Supplementary Note: Sequence edits in a 63-residue minibinder against an RNA polymerase sigma-70 factor from Chitinophagaceae

Target, the sigma-70 factor (possibly one domain of it): MYFHEAQFNELFLSYKDKVYGFILLMVKDAVHAEELTQEVFLKLWLCRDTLQDVVNLQGYIFTIAKHKTLNHLRKVAYNEQLLKELSVHMKPVVNDVEETVIAKEYVQLLNDGLAQLSVQQRKIYEMSRQGGLTHDQIAAQLNISRNTVKNHLVKSLAFLRQYLLEHTTHASIILTFLLMA
Binder, starting design: MDLSELKKIIKSAGSKEELIIALLELAVEPAYLDVETNDEPSEETKEFVETIYEQAALILKNQ

Backbone model:
């Protein structure tokens, strides 16, 4: 009666449109986005007794939404429905000349971002990305812990992602970084 | 998600479907980060999502 009914209705009204908008952005199909949104709130209702213990309620709600979205996208990737949805909503395809220009800008922006990393962060990034070394191999060569290597890589990649987001209007450069990373 | 792990998956992908799934997962993470702390994805994130979908369409058309 207490938290479970009135508080859940307030939570639903506060988040339903935000959750739907997030899912629709990714799924592109309103019928499936509505179904997935209902599944998110069904899960929240079923675990409502634990919601008052959640420190970051918004983060928790969107973690559920993220997982539901990813599961849906994996299912549709193995059938022709994904191609249909992409083709209906997409602008004209990028040509080879534009891809060459994007590659040049990518290299320039990546090098600029790498120059702003600390010496140790850059070295660890290059050993992992260009050298293909595992965290254990990097740790052994630099005489540092595996956790230190992991923490440096996480920070470096987060910085480079943010740097690219701030310094380019071409989202394909960001995609290139993530695919080449 | 560890970018090294994602890169290995993309490089070792045996099919276009596996590559497309990896691209779509890349799109979901920035959108999630925006809504975790804000009310909606930024315009930059929306553009990023559209670009990833364009790349996925290119992969599917080039079969």
């Amino acid at each position: 009666m207490y938290f479970h009914e009135a508080q859940f209705n307030e939570l639903f009204l506060s988040y339903k449109d935000k959750v739907y908008g997030f899912i629709l952005l990714m799924v592109k199909d309103a019928v499936h986005a509505e179904e997935l949104t209902q599944e998110v709130f069904l899960k929240l209702w079923l675990c409502r007794d634990t919601l008052q213990d959640v420190v970051n309620l918004q983060g928790y709600i969107f973690t559920i939404a993220k997982h539901k979205t990813l599961n849906h996208l994996r299912k549709v990737a193995y059938n022709e429905q994904l191609l249909k949805e992409l083709s209906v909503h997409m602008k004209p395809v990028v040509n080879d000349v534009e891809e060459t220009v994007i590659a040049k800008e990518y290299v320039q922006l990546l090098n600029d971002g790498l120059a702003q990393l600390s010496v140790q962060q850059r070295k660890i990034y290059e050993m992992s990305r260009q050298g293909g070394l595992t965290h254990d191999q990097i740790a052994a060569q630099l005489n540092i812990s595996r956790n230190t290597v992991k923490n440096h890589l996480v920070k470096s990649l987060a910085f480079l992602r943010q740097y690219l987001l701030e310094h380019t209007t071409h989202a394909s450069i960001i995609l290139t970084f993530l695919l080449m990373a | 998600m560890d970018l090294s792990e994602l890169k290995k998956i993309i490089k070792s992908a045996g099919s276009k479907e596996e590559l497309i799934i990896a691209l779509l997962e890349l799109a979901v993470e920035p959108a999630y980060l925006d809504v975790e702390t804000n009310d909606e994805p930024s315009e930059e994130t929306k553009e990023f999502v559209e670009t990833i979908y364009e790349q996925a369409a290119l992969i599917l058309k080039n079969q």

The site on the target is a largely helical surface. Its nonpolar part includes Phe22, Leu25, Met26, Phe62, Leu70, Leu73, Leu83, Leu86 and Leu175. Around these lie charged residues: Lys18, Lys28, Lys66, Arg74 and Lys91 are basic, and Glu80 is acidic. The binder meets this surface mainly with its helices 2 and 3. On helix 2, Leu24, Val28, Tyr32 and Val35 cover nonpolar target residues, while Glu25 and Glu29 form salt bridges with target Arg74 and Lys66. On helix 3, Val49, Tyr53 and Ala57 lie against the region from target Leu25 to Met90, and Glu50 pairs with target Lys28.

All structures here are models, and whether an edit strengthens, weakens or leaves binding unchanged is likewise a computed judgement, not a measurement. Each design is compared with the baseline, the best design up to that point.

1. The first design carries I10V, V35I and T51Y. Binder Val35, on helix 2, packs against target Phe22 and Phe62, and its backbone hydrogen-bonds to target Gln58; Ile10 and Thr51 have no steady contact with the target. Computed binding goes down, and the baseline stands. The model does not settle on a placement for this variant, so its contacts cannot be read and the loss cannot be assigned to any one edit.

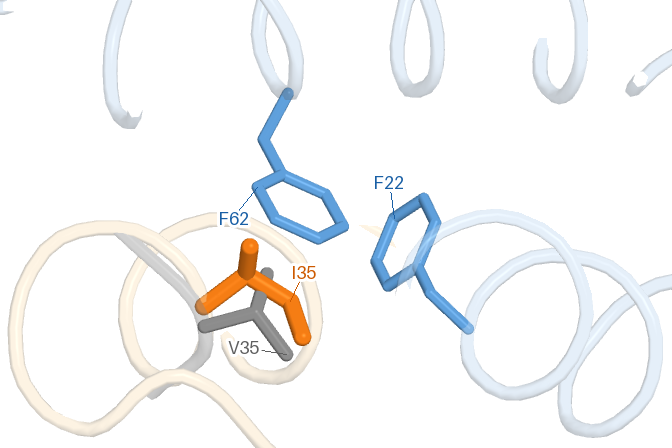
Close-up of V35I laid onto the earlier design's pose, with the old side chain in gray, the new one in orange and target residues Phe22 and Phe62 in blue. Throughout, dashed lines are the polar contacts of just the one model drawn; the text counts only contacts that most of the models share.

2. The edits are K7Y, V35W and E36Q. Lys7 on helix 1 starts without a steady contact, Val35 covers target Phe22 and Phe62, and Glu36 only grazes target Asn56, Gln58 and Gly59. Computed binding holds level, and the edits are not kept. Trp35 now also reaches target Lys18 and Gly21, Tyr7 meets target Leu178, and the backbone of Gln36 hydrogen-bonds to target Gln58. The pose shifts, however, and binder Lys46 leaves target Leu25. The added aromatic surface may simply offset that loss.

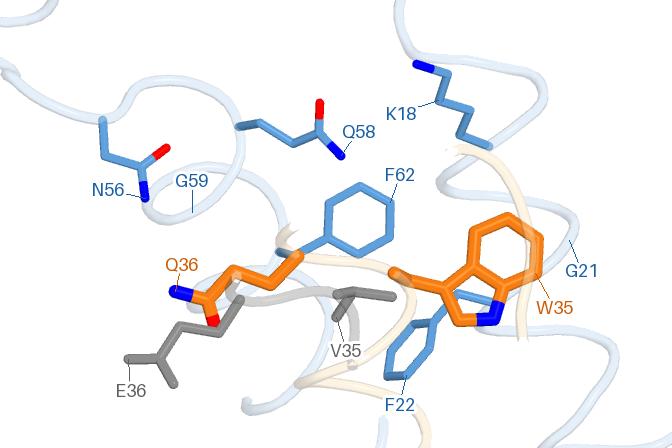
Close-up of V35W and E36Q with target residues Lys18, Phe22, Gln58, Gly59 and Phe62 among those drawn.

3. A single edit, V49L, changes a helix 3 residue that packs on target Leu25 and Met26. With leucine there, computed binding goes down and the baseline is unchanged. No reliable placement emerges, so there are no new contacts to compare. Both side chains are nonpolar, so the likelier difference is size: the larger leucine may fit less well.

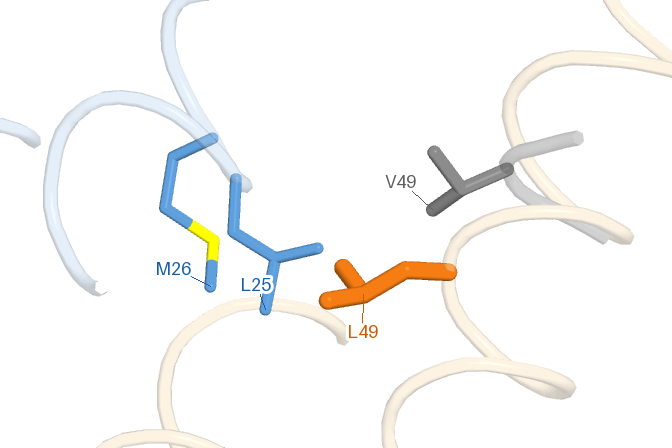
Close-up of V49L with target residues Leu25 and Met26.

4. P41H and K46L both alter residues that rest on target Leu25, Pro41 from the loop and Lys46 from the start of helix 3. The baseline survives this design, because computed binding goes down. The model leaves the complex unresolved. Histidine is more polar than proline and may suit Leu25 less well, but the pair was tried only together, so neither edit can be singled out.

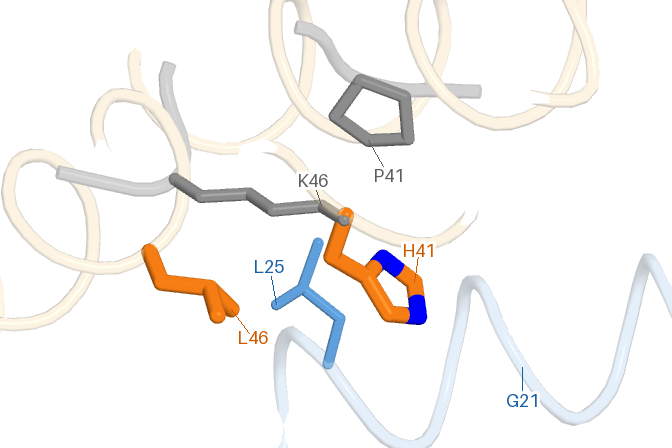
Close-up of P41H and K46L with target residues Gly21 and Leu25.

5. A31V enlarges a small helix 2 residue that touches target Phe22. Computed binding stays where it was, and alanine is retained in the baseline. Val31 keeps Phe22 and adds target Leu25 and Met26, but binder Pro41 and Lys46 both lose their contact with Leu25. The extra nonpolar surface is probably paid for by those losses nearby.

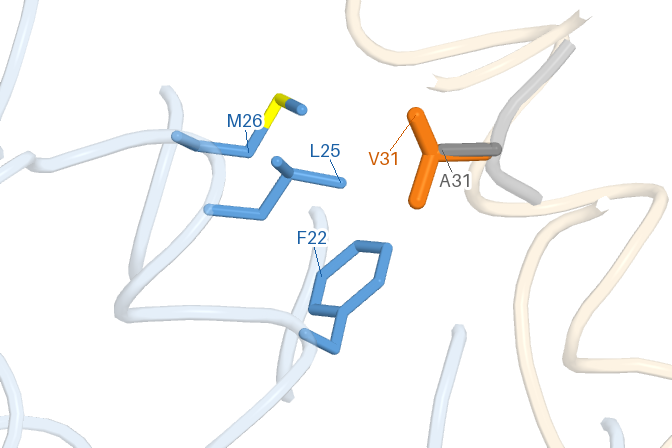
Close-up of A31V, the old binder laid onto the new pose, with target residues Phe22, Leu25 and Met26.

6. T37V and E50H come together. Thr37 on helix 2 lightly brushes target Gln58, whereas Glu50 on helix 3 forms a salt bridge with target Lys28. Down goes computed binding, and neither edit is carried forward. The variant's placement is too uncertain to show contacts. Histidine lacks glutamate's negative charge, so a weaker pairing with Lys28 is a plausible contributor, though T37V may matter too.

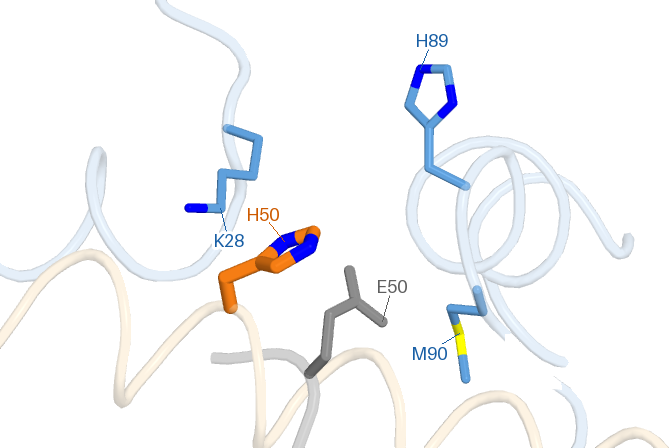
Close-up of E50H with target residues Lys28, His89 and Met90.

7. This design combines V28T, D39H and A57M. Val28 packs on target Met26, Lys66 and Leu70; Asp39 in the loop forms a salt bridge with target Lys18; Ala57 lies against target Leu86 and Met90. Computed binding goes down, leaving the baseline in place. Again the model offers no dependable pose. Threonine is more polar than valine at a mostly nonpolar spot, and histidine gives up aspartate's negative charge; either could contribute, but the three effects cannot be separated.

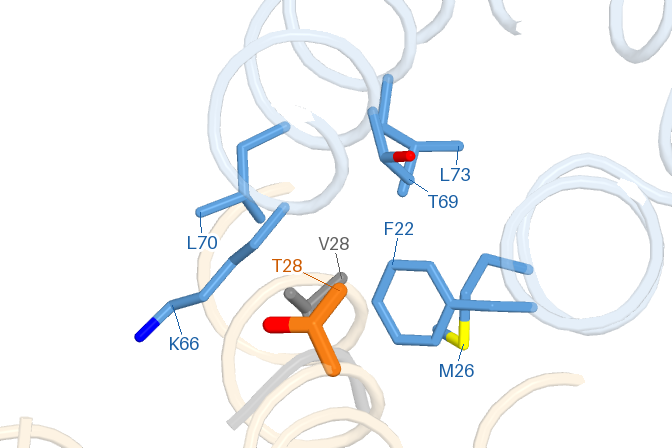
Close-up of V28T with target residues Phe22, Met26, Lys66, Thr69, Leu70 and Leu73.

8. L23W, D39Q and V49L are made at once. Leu23 packs on target Leu175, Asp39 pairs with target Lys18, and Val49 covers target Leu25 and Met26. The result is that computed binding goes down, and the baseline remains. Contacts are unavailable because the placement is unsettled. V49L also lowers computed binding by itself in design 3, so it may account for part of the fall; the shares of the other two edits are unknown.

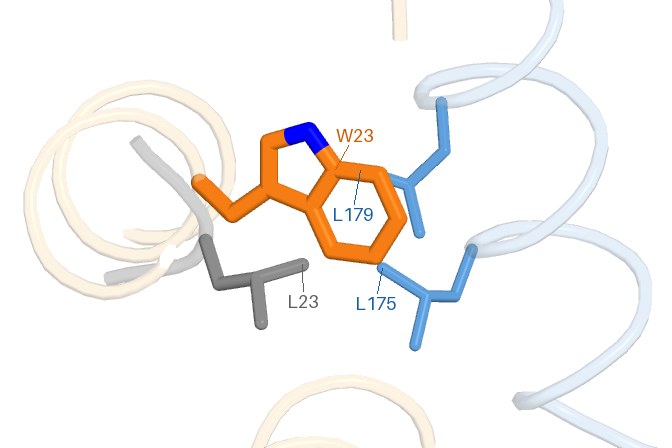
Close-up of L23W laid onto the earlier design's pose, with target residues Leu175 and Leu179.

9. A56I is made alone, on helix 3, where Ala56 makes only slight contact with target Leu86. Computed binding goes up, and A56I enters the baseline. Ile56 packs on target Met90, and binder Leu3 gains target Leu165, although binder Tyr53 gives up Leu86. The larger nonpolar side chain probably helps by covering Met90.

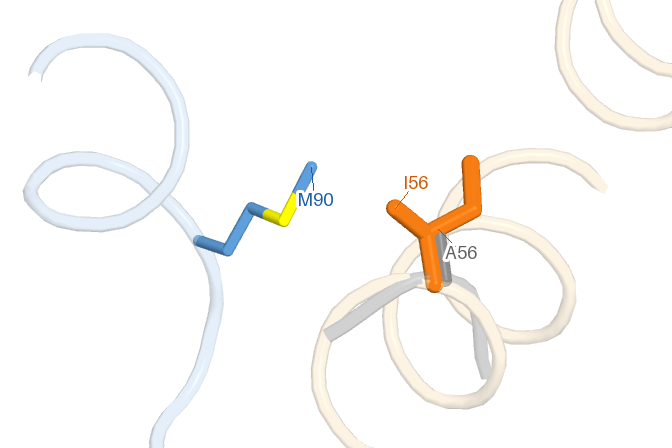
Close-up of A56I, the old binder laid onto the new pose, with target residue Met90.

10. To that baseline are added E17R and Q55V. Glu17, on helix 2, packs on target Tyr78, and Gln55, on helix 3, packs on target Leu175. With both in place computed binding goes up again, so both are carried forward. The Arg17 side chain hydrogen-bonds to the backbone of target Ala77 and packs on Ala77 and Tyr78; Val55 stays on Leu175, while binder Leu3 loses Leu165. The new hydrogen bond and a nonpolar match at Leu175 are both reasonable explanations, but their shares are not separated.

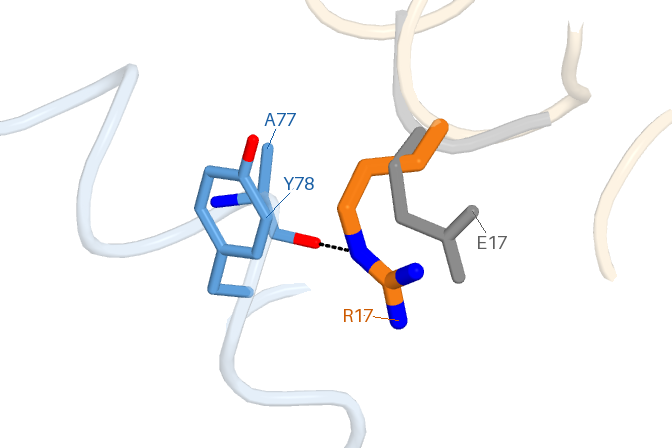
Close-up of E17R, the old binder laid onto the new pose, with target residues Ala77 and Tyr78.

11. D39G, L58E and L60V are introduced together. Asp39 holds its salt bridge with target Lys18, Leu58 has no steady contact, and Leu60 packs on target Leu83. Computed binding goes up, and all three edits join the baseline. Gly39 merely skims target Lys18, Gln58 and Phe62, Glu58 still has no steady partner, and Val60 reaches Ser87 as well as Leu83. The backbone hydrogen bond to target Gln58 passes from binder Asn38 to Glu36. The gain comes despite the lost salt bridge, and the contacts do not show which edit drives it.

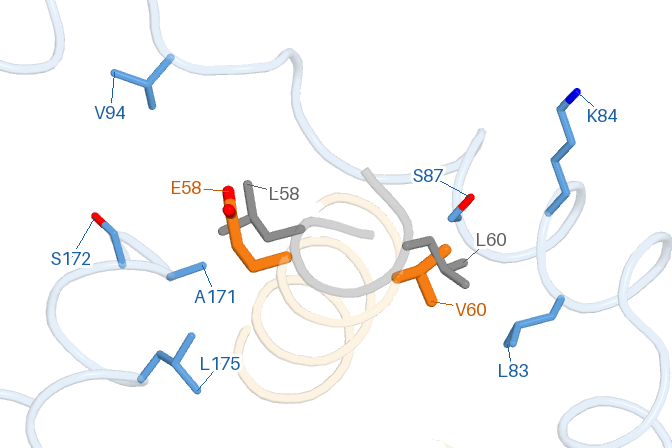
Close-up of L58E and L60V with target residues Leu83, Ser87, Ala171 and Leu175 among those drawn.

12. E25M, A31N and Y53H are tested on the new baseline. Glu25 packs on target Leu70 and forms a salt bridge with Arg74; Ala31 touches target Phe22; Tyr53 packs on target Met26, Lys28, Leu86 and Met90, and its side chain hydrogen-bonds to the backbone of Met26. Computed binding goes down, and none of the three is kept. Met25 hardly meets Leu70 or Arg74, and His53 loses both the hydrogen bond and Leu86. Asn31 does gain a hydrogen bond to the backbone of Phe22. The missing salt bridge at Arg74 is one likely cost among several.

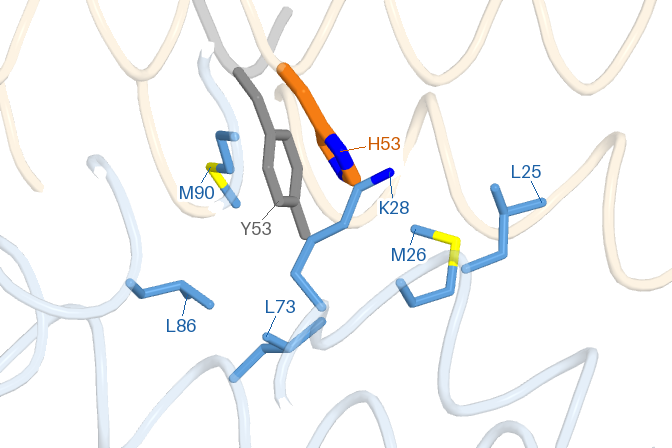
Close-up of Y53H with target residues Leu25, Met26, Lys28, Leu73, Leu86 and Met90.

13. A31G and V35I sit close together on helix 2, where Ala31 packs on target Phe22, and Val35 on Phe22 and Phe62. Computed binding goes down by a large margin, so the baseline holds. Gly31 scarcely touches Phe22 and Met26. Ile35 retains its packing and its backbone hydrogen bond to Gln58, but the pose shifts and binder Tyr32 loses target Thr63. Less nonpolar cover from glycine may contribute, yet these contacts seem too modest to explain so large a drop.

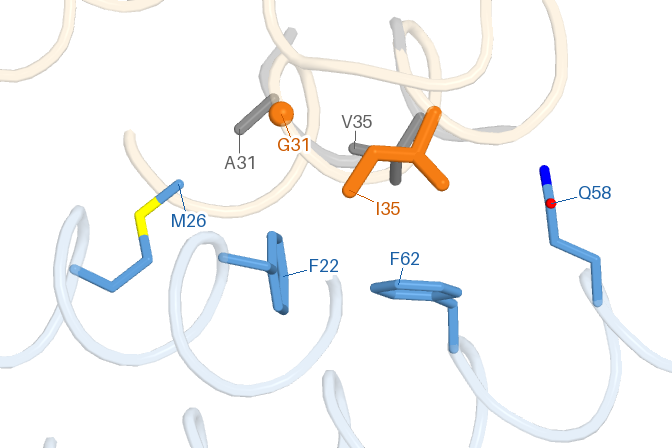
Close-up of A31G and V35I, the old binder laid onto the new pose, with target residues Phe22, Met26, Gln58 and Phe62.

14. I10M, E50Y and Y53F are combined. Ile10 lightly touches target Leu178, Glu50 pairs with target Lys28, and Tyr53 holds the backbone of Met26 while packing on its neighbors. There is a large fall: computed binding goes far down, and the baseline is untouched. Tyr50 and Met10 have no steady contact, and Phe53 keeps Met26, Lys28 and Met90 but loses Leu86 and the hydrogen bond. Phenylalanine lacks tyrosine's hydroxyl, and Tyr50 lacks glutamate's charge, so two polar links disappear together.

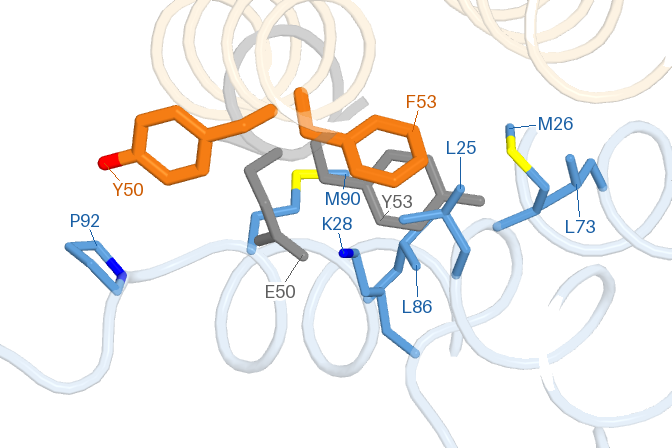
Close-up of E50Y and Y53F with target residues Met26, Lys28, Leu86 and Met90 among those drawn.

15. G39N is a lone edit in the loop, where Gly39 only skims target Lys18, Gln58 and Phe62. Computed binding goes down, and glycine stays in the baseline. Asn39 finds no steady partner, the pose shifts, and binder Tyr32 loses target Thr63. The larger polar side chain may disturb the fit without earning a contact in return.

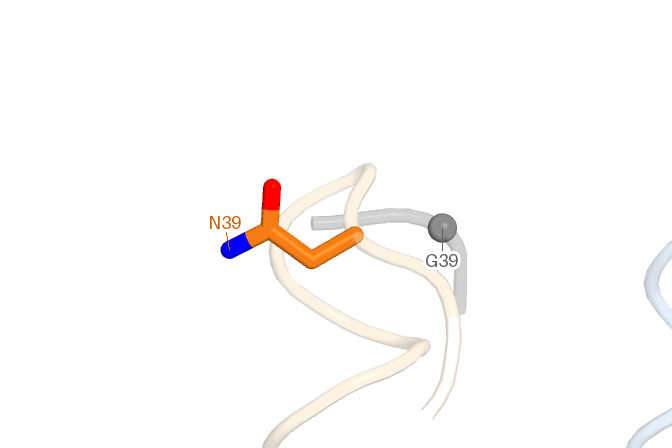
Close-up of G39N, the old binder laid onto the new pose, with no target residue close enough to be drawn.

16. V28A and E50A both shorten side chains. Val28 packs on target Met26 and Leu70, and Glu50 forms the salt bridge with target Lys28. Neither edit is adopted, since computed binding goes down. Ala28 keeps only Leu70, Ala50 touches nothing steadily, and in the shifted pose binder Tyr32 loses Phe22 and Lys46 loses Leu25. Reduced nonpolar cover and a missing charge pair both fit the result, without showing which matters more.

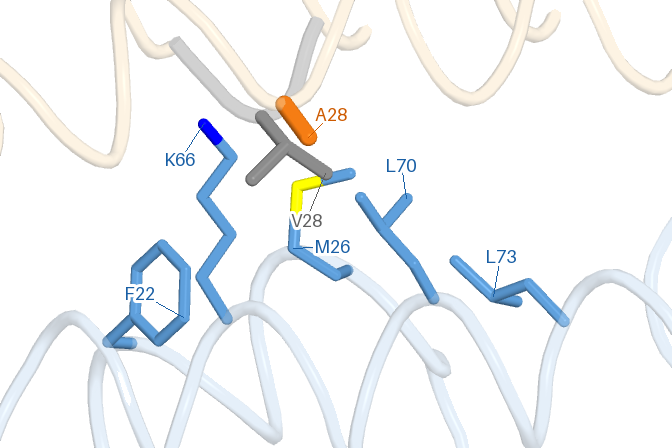
Close-up of V28A with target residues Phe22, Met26, Lys66, Leu70 and Leu73.

17. V35I now stands alone, replacing the valine that packs on target Phe22 and Phe62. By itself it sends computed binding far down, and the baseline keeps valine. Ile35 still packs on both phenylalanines, but its backbone hydrogen bond to Gln58 is gone, as are the contacts of binder Tyr32 with Thr63 and of Val49 with Leu25. Extra bulk may disturb the surroundings, but size cannot be the whole story, because the larger Trp35 holds level in design 2.

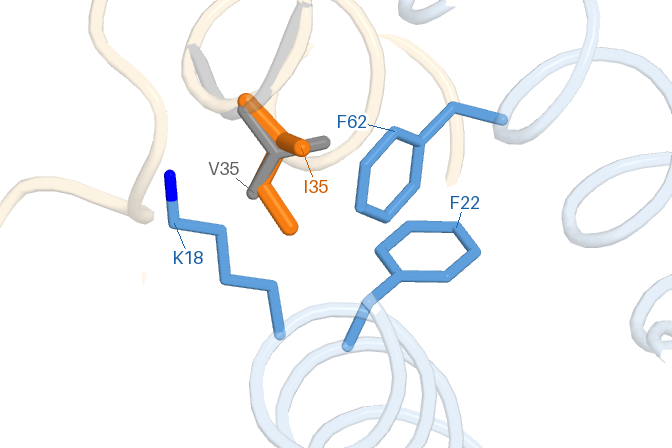
Close-up of V35I, the old binder laid onto the new pose, with target residues Lys18, Phe22 and Phe62.

18. E54D, A57E and E58D gather on helix 3. Glu54 packs on target Lys91, Ala57 packs on target Met90, and Glu58 has no steady contact. Computed binding goes down, and the baseline is kept. The shorter Asp54 hardly reaches Lys91, Glu57 touches Ser87 and Met90, and Asp58 grazes Val93. Binder Glu29 gains a hydrogen bond to target Ser128, but the pose has shifted. A charged side chain beside nonpolar Met90 is a possible cost, as is the weaker reach to Lys91.

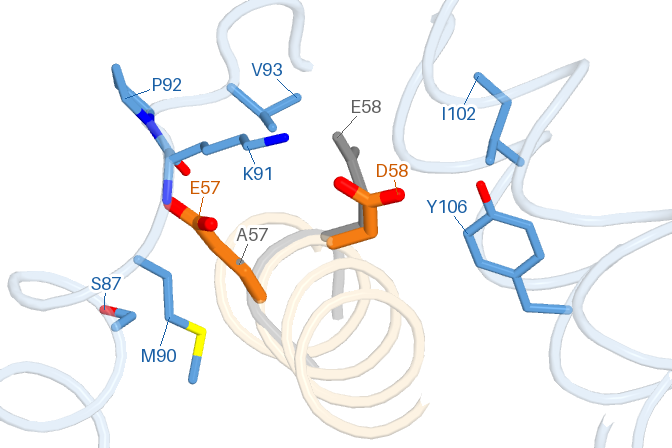
Close-up of A57E and E58D, the old binder laid onto the new pose, with target residues Ser87, Met90, Lys91 and Val93 among those drawn.

The best design overall is the one from paragraph 11, carrying E17R, D39G, Q55V, A56I, L58E and L60V. Its computed binding is far above that of the starting design.

Binder, final design: MDLSELKKIIKSAGSKRELIIALLELAVEPAYLDVETNGEPSEETKEFVETIYEVIAEIVKNQ

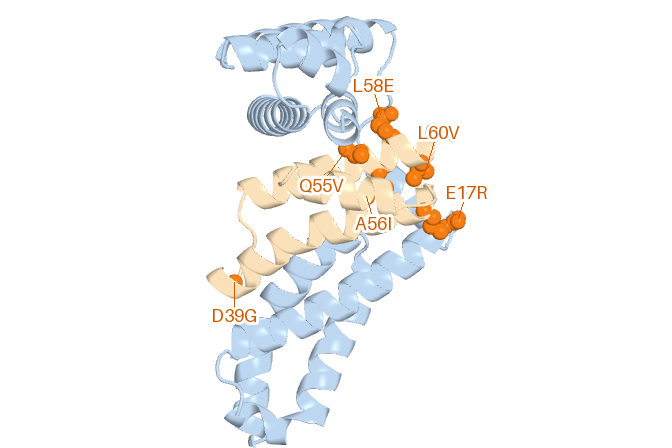
The whole final complex, with the target in pale blue, the binder in pale orange and the side chains that differ from the start as orange spheres.

For this target, the predictions favor a binder whose helix 2 covers the nonpolar surface and places charges at its edges. Position 35 favors valine over isoleucine beside target Phe22 and Phe62; tryptophan is tolerated in the one combination tried. Position 31 accepts alanine or valine against Phe22, while glycine and asparagine appear only in combinations that fall. Valine at 28 suits Met26 and Leu70, with threonine and alanine likewise seen only in losing combinations. Glutamate at 25 answers Arg74, and Arg17, part of a favorable pair, hydrogen-bonds to the backbone of Ala77 and forms a salt bridge with Glu80 in the final model.

On helix 3, the predictions favor valine over leucine at 49 and isoleucine over alanine at 56, near Met90. Tyrosine at 53 and glutamate at 50 are the safer choices: every combination that replaces either one falls, though none isolates its effect. Valine at 55 and 60 belongs to favorable combinations beside Leu175 and Leu83. In the loop, glycine at 39 is preferred to asparagine, even without a salt bridge to Lys18. The main things to avoid are losing the acidic partners of Lys28 and Arg74, and assuming that a slightly larger nonpolar side chain will fit wherever a smaller one does.